Mutating a minibinder against a hydrolase

The surface this binder covers on its target, a hydrolase, is made mostly of loops. One loop near the start of the chain offers a leucine and a phenylalanine among threonines, an asparagine and a serine. A lysine, a glutamate and another polar loop lie around the edges. The binder is a helical protein of 92 residues.

The target sequence: MIYCFDIDGTICTLTFNSSYEKAQPFPEMLKKINSLYDEGHRIIFFTARGCTSGIDHTDLTLRQLEEWGVKYHELIMNRKPHYDLLVDDKAINVEDFKRATGLK

The starting binder: SRERYVREIQRLLRRGNRTVDRLQGYDVEEEIERLEDEINDIFEKLMDFQVNPEKFSDRELDRLFRELRRLLRRFERRAEEFLREERRRRHQ

Folding the sequences together gives this model.
């Protein structure tokens, strides 16, 4: 399967005022993603970091993913728009994903 | 419940960041910068809660949420006043 994950609020805490360097990872979510990777699924990260400010946060984001030890195939930067709500037939919110996969 | 607290933290984060977005591109006053710093300090503690919930009592969480809501209201009020004044200057 191909999984596409957001970053902020999904695999790490949301931050105030684009202070992404202060984001703390969610360990159980990262373990689940690594399990999906090891089972042969393709893992994509898709983030809106920098979309409003125009600042490129690629180097920080790559460093964080490495430091957090998450396994993935692709990081997509600078292409995700800002939105308040996504309506999509292939979407699941974080809380429902946690319930469906047995995460706390 | 923990889930309820986490949802409230995320709601308050999105609320605060909406005002930050409105201020983007302006040289804001020192008071607004201080409010941003104070709000961020509270959110850093709430980030710790999201990762380590056992370290926090309900009493501590209630205190943090009350202070955060107070700061957010002041931040929003000061930002609105600042933006209104900036619009007036542009239309002189």
């Amino acid at each position: 399967m191909i999984y596409c994950f957001d970053i902020d609020g999904t695999i790490c805490t949301l931050t105030f005022n684009s202070s992404y360097e202060k984001a703390q990872p969610f360990p159980e979510m990262l373990k689940k993603i690594n399990s999906l990777y090891d089972e042969g699924h393709r893992i994509i990260f898709f983030t809106a970091r920098g979309c409003t400010s125009g600042i490129d946060h690629t180097d920080l984001t790559l460093r964080q993913l490495e430091e957090w030890g998450v396994k993935y195939h692709e990081l997509i930067m600078n292409r995700k728009p800002h939105y308040d709500l996504l309506v999509d037939d292939k979407a699941i919110n974080v809380e429902d994903f946690k319930r469906a996969t047995g995460l706390k | 419940s923990r889930e309820r607290y986490v949802r409230e933290i995320q709601r308050l984060l999105r609320r605060g960041n909406r005002t930050v977005d409105r201020l983007q591109g302006y040289d804001v006053e020192e008071e607004i910068e201080r409010l941003e710093d104070e709000i961020n300090d509270i959110f850093e503690k709430l980030m710790d809660f999201q990762v380590n919930p056992e370290k926090f009592s309900d009493r501590e969480l209630d205190r943090l949420f009350r202070e955060l809501r107070r700061l957010l209201r002041r931040f929003e009020r000061r930002a609105e006043e600042f933006l209104r004044e900036e619009r007036r200057r542009r239309h002189q």

All structures and binding outcomes here are computed predictions, and none has been measured. Each design mutates the best binder so far, called the parent sequence, and is compared with it. Mutations always refer to the binder.

Design 1. Together, N17I and N40Y strongly disfavor predicted binding. In the parent, Asn17 on helix 1 hydrogen-bonds to the backbone of target Thr15 and Asn17, and both it and Asn40 on helix 2 touch target Phe16. The mutant cannot be placed reliably on the target, so its contacts are unknown. Isoleucine has no side-chain hydrogen bonds to offer and tyrosine adds considerable bulk, so either could be responsible.

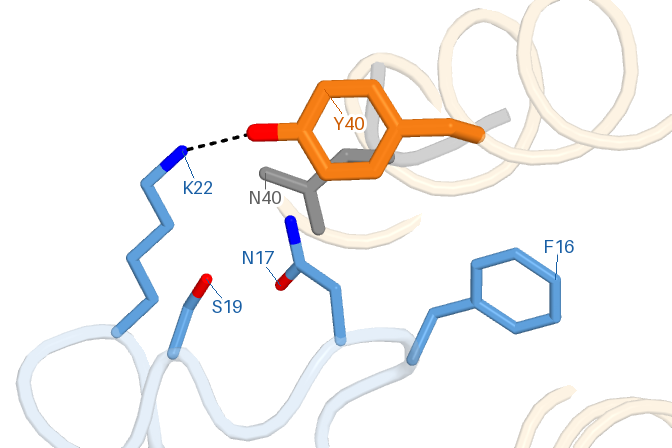
N40Y near target Phe16, Asn17, Ser19 and Lys22, with the old side chain in gray, the new one in orange and target residues in blue. Each close-up shows one of several predicted models, with close polar atoms joined by dashes; the text goes by what most predictions agree on, which may be fewer bonds.

Design 2. With V51E and F75W in place, predicted binding stays about level. Val51 on helix 2 only grazes the target, whereas glutamate hydrogen-bonds to target Gln24. On helix 3, tryptophan keeps the contact that Phe75 makes with target Phe16. Elsewhere, contacts form with target Leu14 and Asn17 and fade at Lys22 and Thr13, so gains and losses may cancel. Neither mutation is kept.

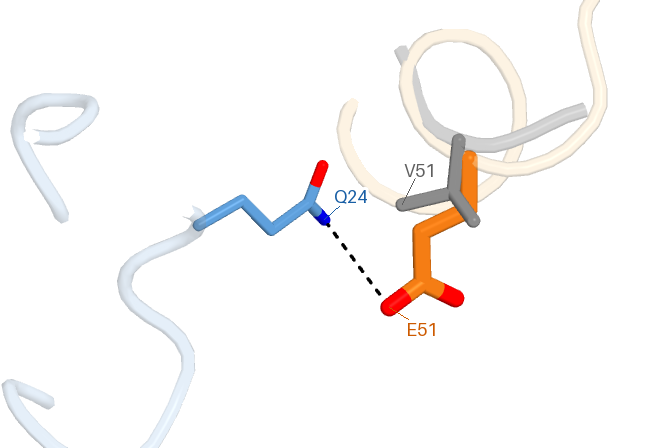
V51E beside target Gln24, with the old binder overlaid on the new pose.

Design 3. The N40D, F75K variant is a weaker predicted binder than the parent sequence. Aspartate at binder position 40 still touches target Phe16, but lysine at 75 hardly reaches it. The pair removes an aromatic partner and brings charges near a hydrophobic ring. Both are plausible costs, and this design cannot separate them.

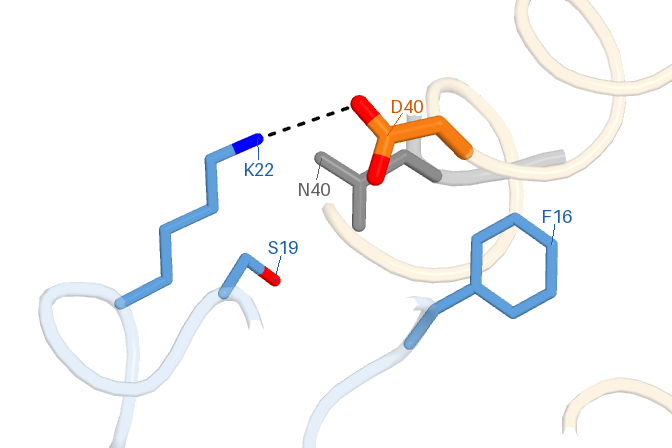
N40D with target Phe16, Ser19 and Lys22.

Design 4. For E3L with R14E, both on helix 1, the computed result is near parity with the parent. Leu3 rests against target Glu95, which Glu3 only brushes, while Glu14 gives up the faint contact of Arg14 with target Leu14. Binder Asn40 also picks up a hydrogen bond to target Ser19. These shifts bring no net advantage, and the parent stays.

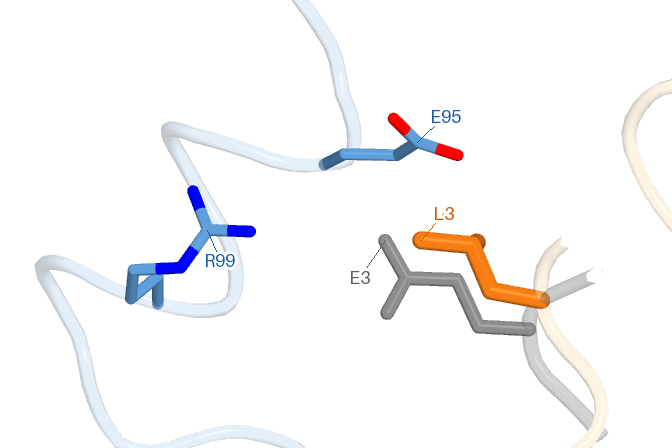
E3L with target Glu95 and Arg99.

Design 5. The binder with E3N roughly matches the parent in predicted binding. Asparagine makes no lasting target contact, where glutamate grazes target Glu95. Since removing a negative charge near another brings no benefit, position 3 is probably too peripheral to matter much. The mutation is dropped.

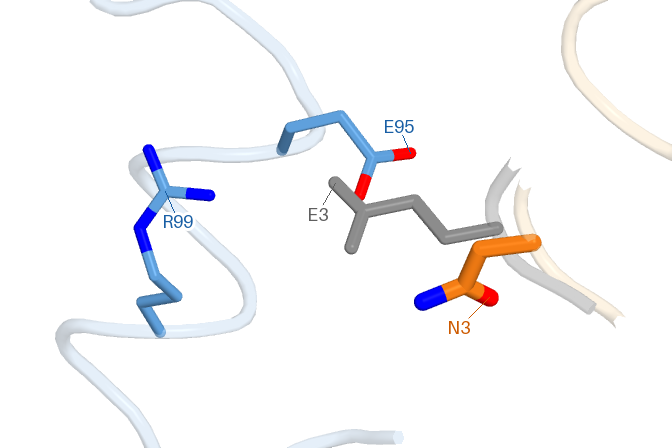
E3N with target Glu95 and Arg99.

Design 6. In this binder, Q10N and E36Q boost predicted binding. Residue 10 on helix 1 lies against target Leu14, and residue 36 on helix 2 against target Phe16, both before and after. The contacts therefore do not explain the gain. A neutral amide may suit the neighborhood of a phenyl ring better than a carboxylate does, but the shorter residue 10 could matter just as much. Both mutations enter the parent sequence.

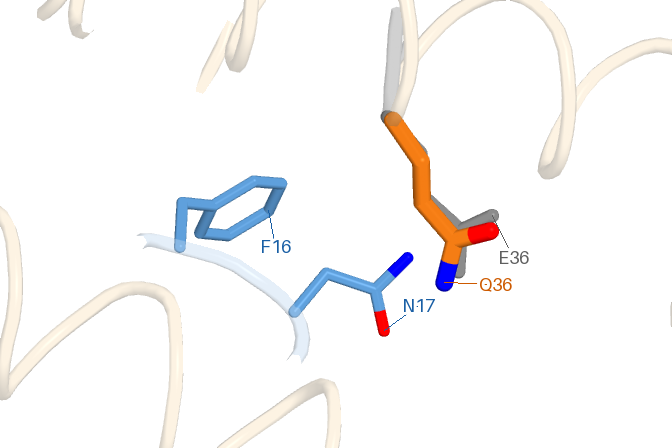
E36Q with target Phe16 and Asn17.

Design 7. The helix 2 pair M47F and Q50G strongly disfavors binding in the prediction. Binder Met47 reaches across target Thr13, Thr15 and Lys22, whereas phenylalanine touches only Thr13. Glycine loses the contact of Gln50 with that same threonine. A rigid ring may follow this uneven surface less well than flexible methionine, and glycine also tends to destabilize helices.

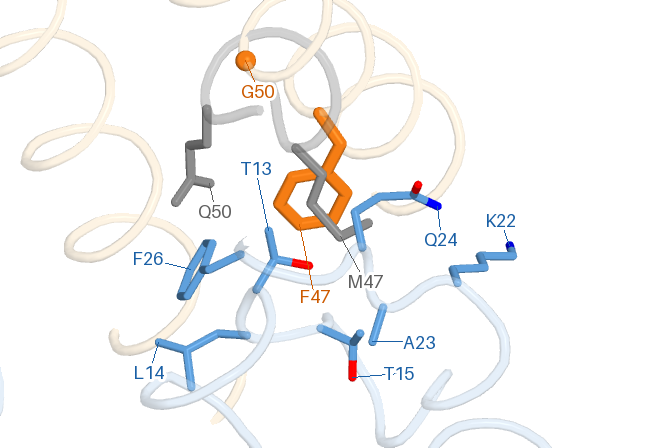
M47F and Q50G with target Thr13, Leu14, Thr15, Lys22, Ala23, Gln24 and Phe26.

Design 8. With G16V and I39Y in place, predicted binding falls sharply. Valine on helix 1 meets target Phe16, which binder Gly16 scarcely touches, but tyrosine on helix 2 loses the contact Ile39 has with that ring. Binder Leu13 and Val20 also lose hold of it, and new contacts appear farther off, including at target His82. The added bulk probably crowds the space for the ring and shifts the binder.

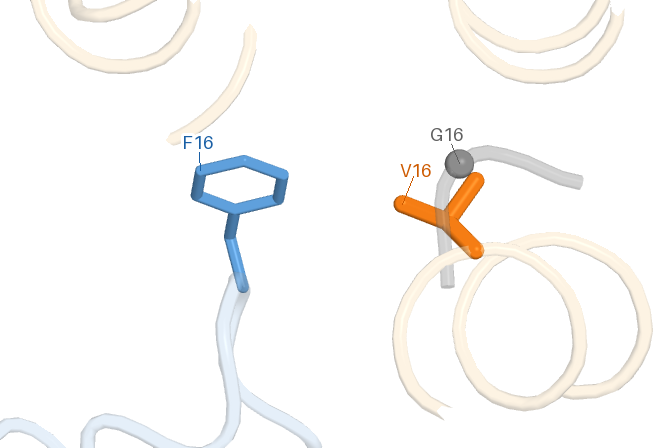
G16V beside target Phe16.

Design 9. The L13M variant is predicted to be a stronger binder than the parent. Like leucine, methionine at this helix 1 position lies across target Leu14, Thr15 and Phe16, and binder Met47 now also reaches target Gln24. With the partners of residue 13 unchanged, a reasonable inference is that an unbranched, flexible hydrophobic chain fits them more closely. L13M is carried forward.

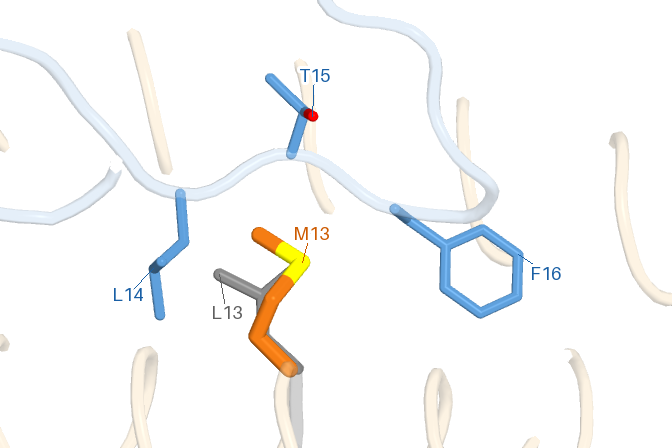
L13M with target Leu14, Thr15 and Phe16.

Design 10. For R14K with E44L, the prediction is approximate parity with the parent. Lysine touches target Leu14 as arginine does in this parent. On helix 2, leucine stays against target Lys22 but cannot form the salt bridge that Glu44 makes. Binder Met47 and Phe75 also slip away from target Gln24 and Phe16, respectively. The salt bridge seems dispensable in this setting, perhaps because exposed ion pairs compete with water. The parent is retained.

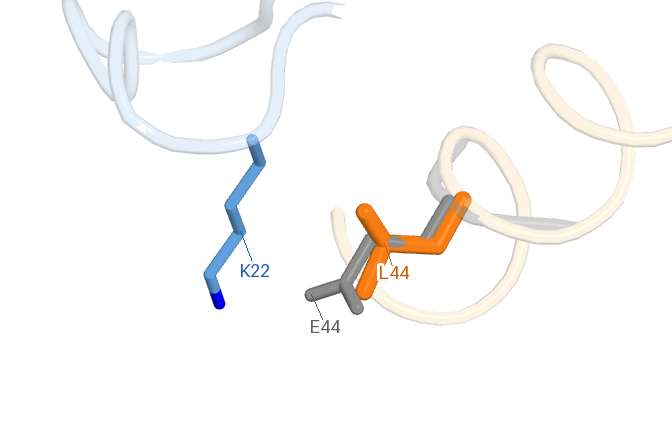
E44L beside target Lys22.

Design 11. The binder with Q24V about matches the parent in modelled binding. Gln24 sits in a binder loop against target Thr52 and Ser53. The shorter valine only skims them, while binder Asp21 comes into contact with Thr52. This edge appears tolerant of change, and Gln24 stays.

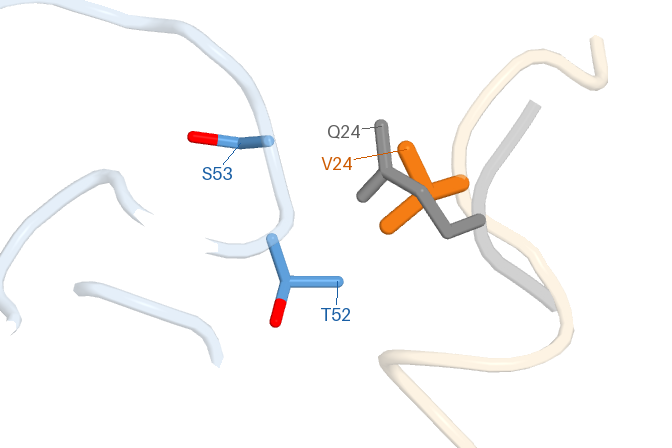
Q24V with target Thr52 and Ser53.

Design 12. In this binder, N17Q reduces predicted binding. Glutamine keeps the hydrogen bond to the backbone of target Asn17, but loses the one to Thr15 and the contact with Phe16. Binder Gln36 and Phe75 lose touch with that ring too. The amide group is the same and the chain just one carbon longer, which suggests that the target loop needs the precise reach of asparagine.

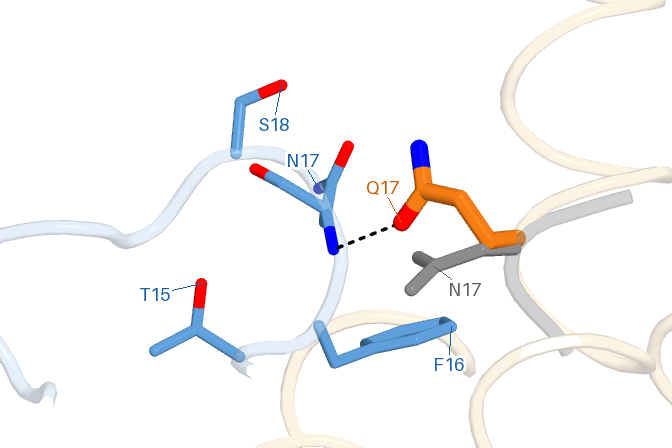
N17Q with target Thr15, Phe16, Asn17 and Ser18.

Design 13. Together, R2Y and N40Q favor predicted binding. Near the start of helix 1, Arg2 grazes target Lys104, and tyrosine has no persistent partner. Gln40 trades the contact of Asn40 with target Phe16 for a hydrogen bond to target Ser19. That bond may help, although design 4 forms one to Ser19 without a net gain, and removing a positive charge near Lys104 could also contribute. Both mutations join the parent sequence.

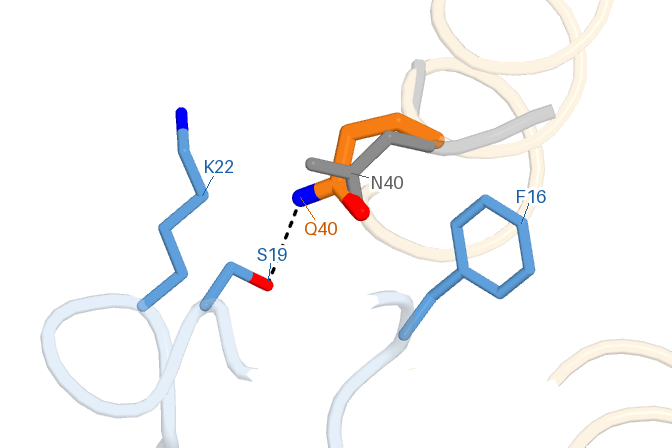
N40Q with target Phe16, Ser19 and Lys22.

Design 14. With G16Y and F43D in place, computed binding drops steeply. Tyr16 presses on target Phe16 and Asn17, where glycine leaves room. On helix 2, Asp43 touches target Thr15 and Phe16 and hydrogen-bonds to the Phe16 backbone, but it replaces an aromatic neighbor of that ring with a charge. Despite further new contacts, binder Asn17 loses its bond to target Thr15, and binder Arg7 its salt bridge to target Glu95. Crowding or a poorly accommodated charge could each account for the loss.

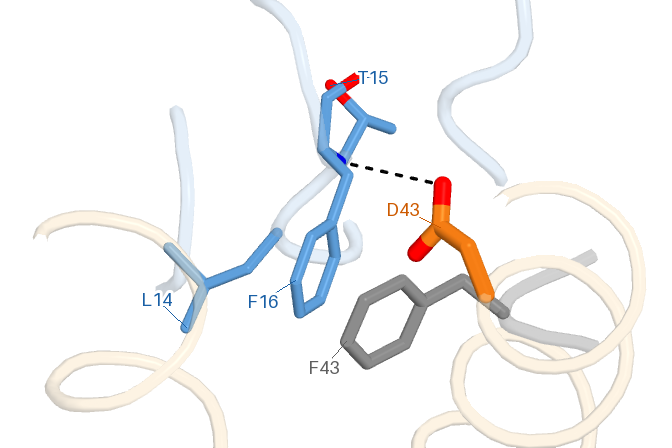
F43D with target Leu14, Thr15 and Phe16.

Design 15. The R14Q, N17E variant is a much weaker predicted binder than the parent. Gln14 lets go of target Leu14. Glu17 still touches target Phe16 and bonds to the backbone of target Asn17, but the Thr15 bond disappears, as does the salt bridge between binder Arg7 and target Glu95. Glutamate has the length of glutamine and lacks an amide donor, so design 12 makes position 17 the likelier cause, though it is not isolated here.

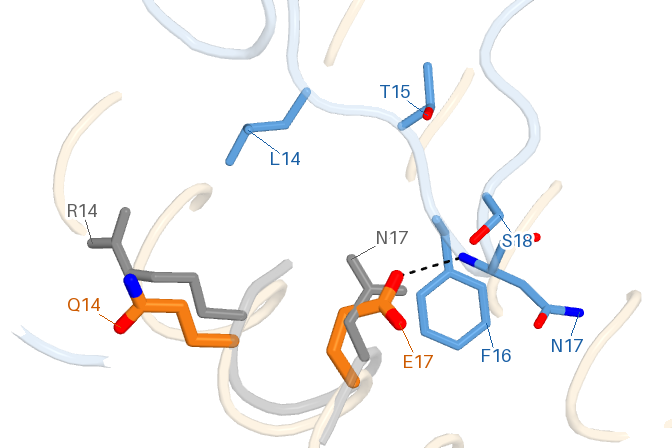
N17E and R14Q with target Leu14, Thr15, Phe16, Asn17 and Ser18.

Design 16. For Q50Y, the computed result is a loss relative to the parent. Tyrosine keeps the contact of Gln50 with target Thr13 and extends to target Phe26. Binder Gln40 gains contact with target Phe16, while binder Arg7 lies less closely against target Glu95. The contacts give no clear explanation, though the larger ring may nudge the binder out of its preferred position.

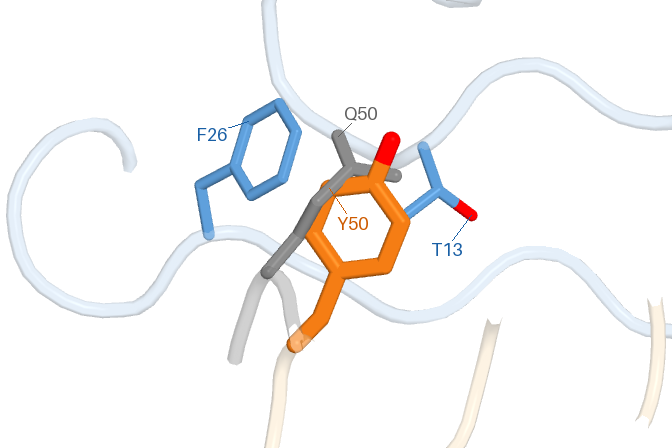
Q50Y with target Thr13 and Phe26.

The best binder overall is design 13, which carries R2Y, Q10N, L13M, E36Q and N40Q. It is predicted to bind far better than the starting sequence, and its interface is modelled with confidence.

The final sequence: SYERYVREINRLMRRGNRTVDRLQGYDVEEEIERLQDEIQDIFEKLMDFQVNPEKFSDRELDRLFRELRRLLRRFERRAEEFLREERRRRHQ

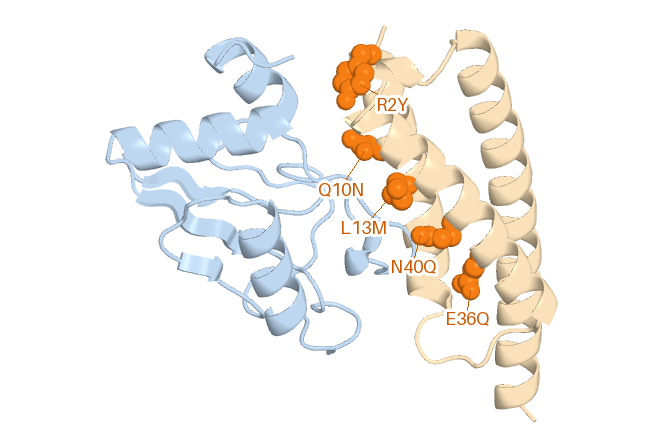
The whole final complex, with the target in pale blue, the binder in pale orange and side chains that differ from the start as orange spheres.

For this target, the predictions favor a binder that surrounds target Phe16 with hydrophobic side chains: Met13, Val20, Ile39, Phe43 and an aromatic residue at 75. Methionine is preferred to leucine at 13. Asparagine is the best residue tried at binder position 17, where it bonds to the backbone of target Thr15 and Asn17. The favored designs also have neutral amides at binder positions 10, 36 and 40, each introduced as part of a pair, and keep Met47 and Gln50 against target Thr13. Binder positions 3, 24, 44 and 51 look more forgiving.

The predictions argue against lengthening residue 17 or putting tyrosine at 50. On the weaker evidence of paired mutations, they also discourage enlarging binder Gly16 or Ile39, putting a ring at 47, and placing new charges around target Phe16. A close fit to this loop appears to matter more than extra contacts.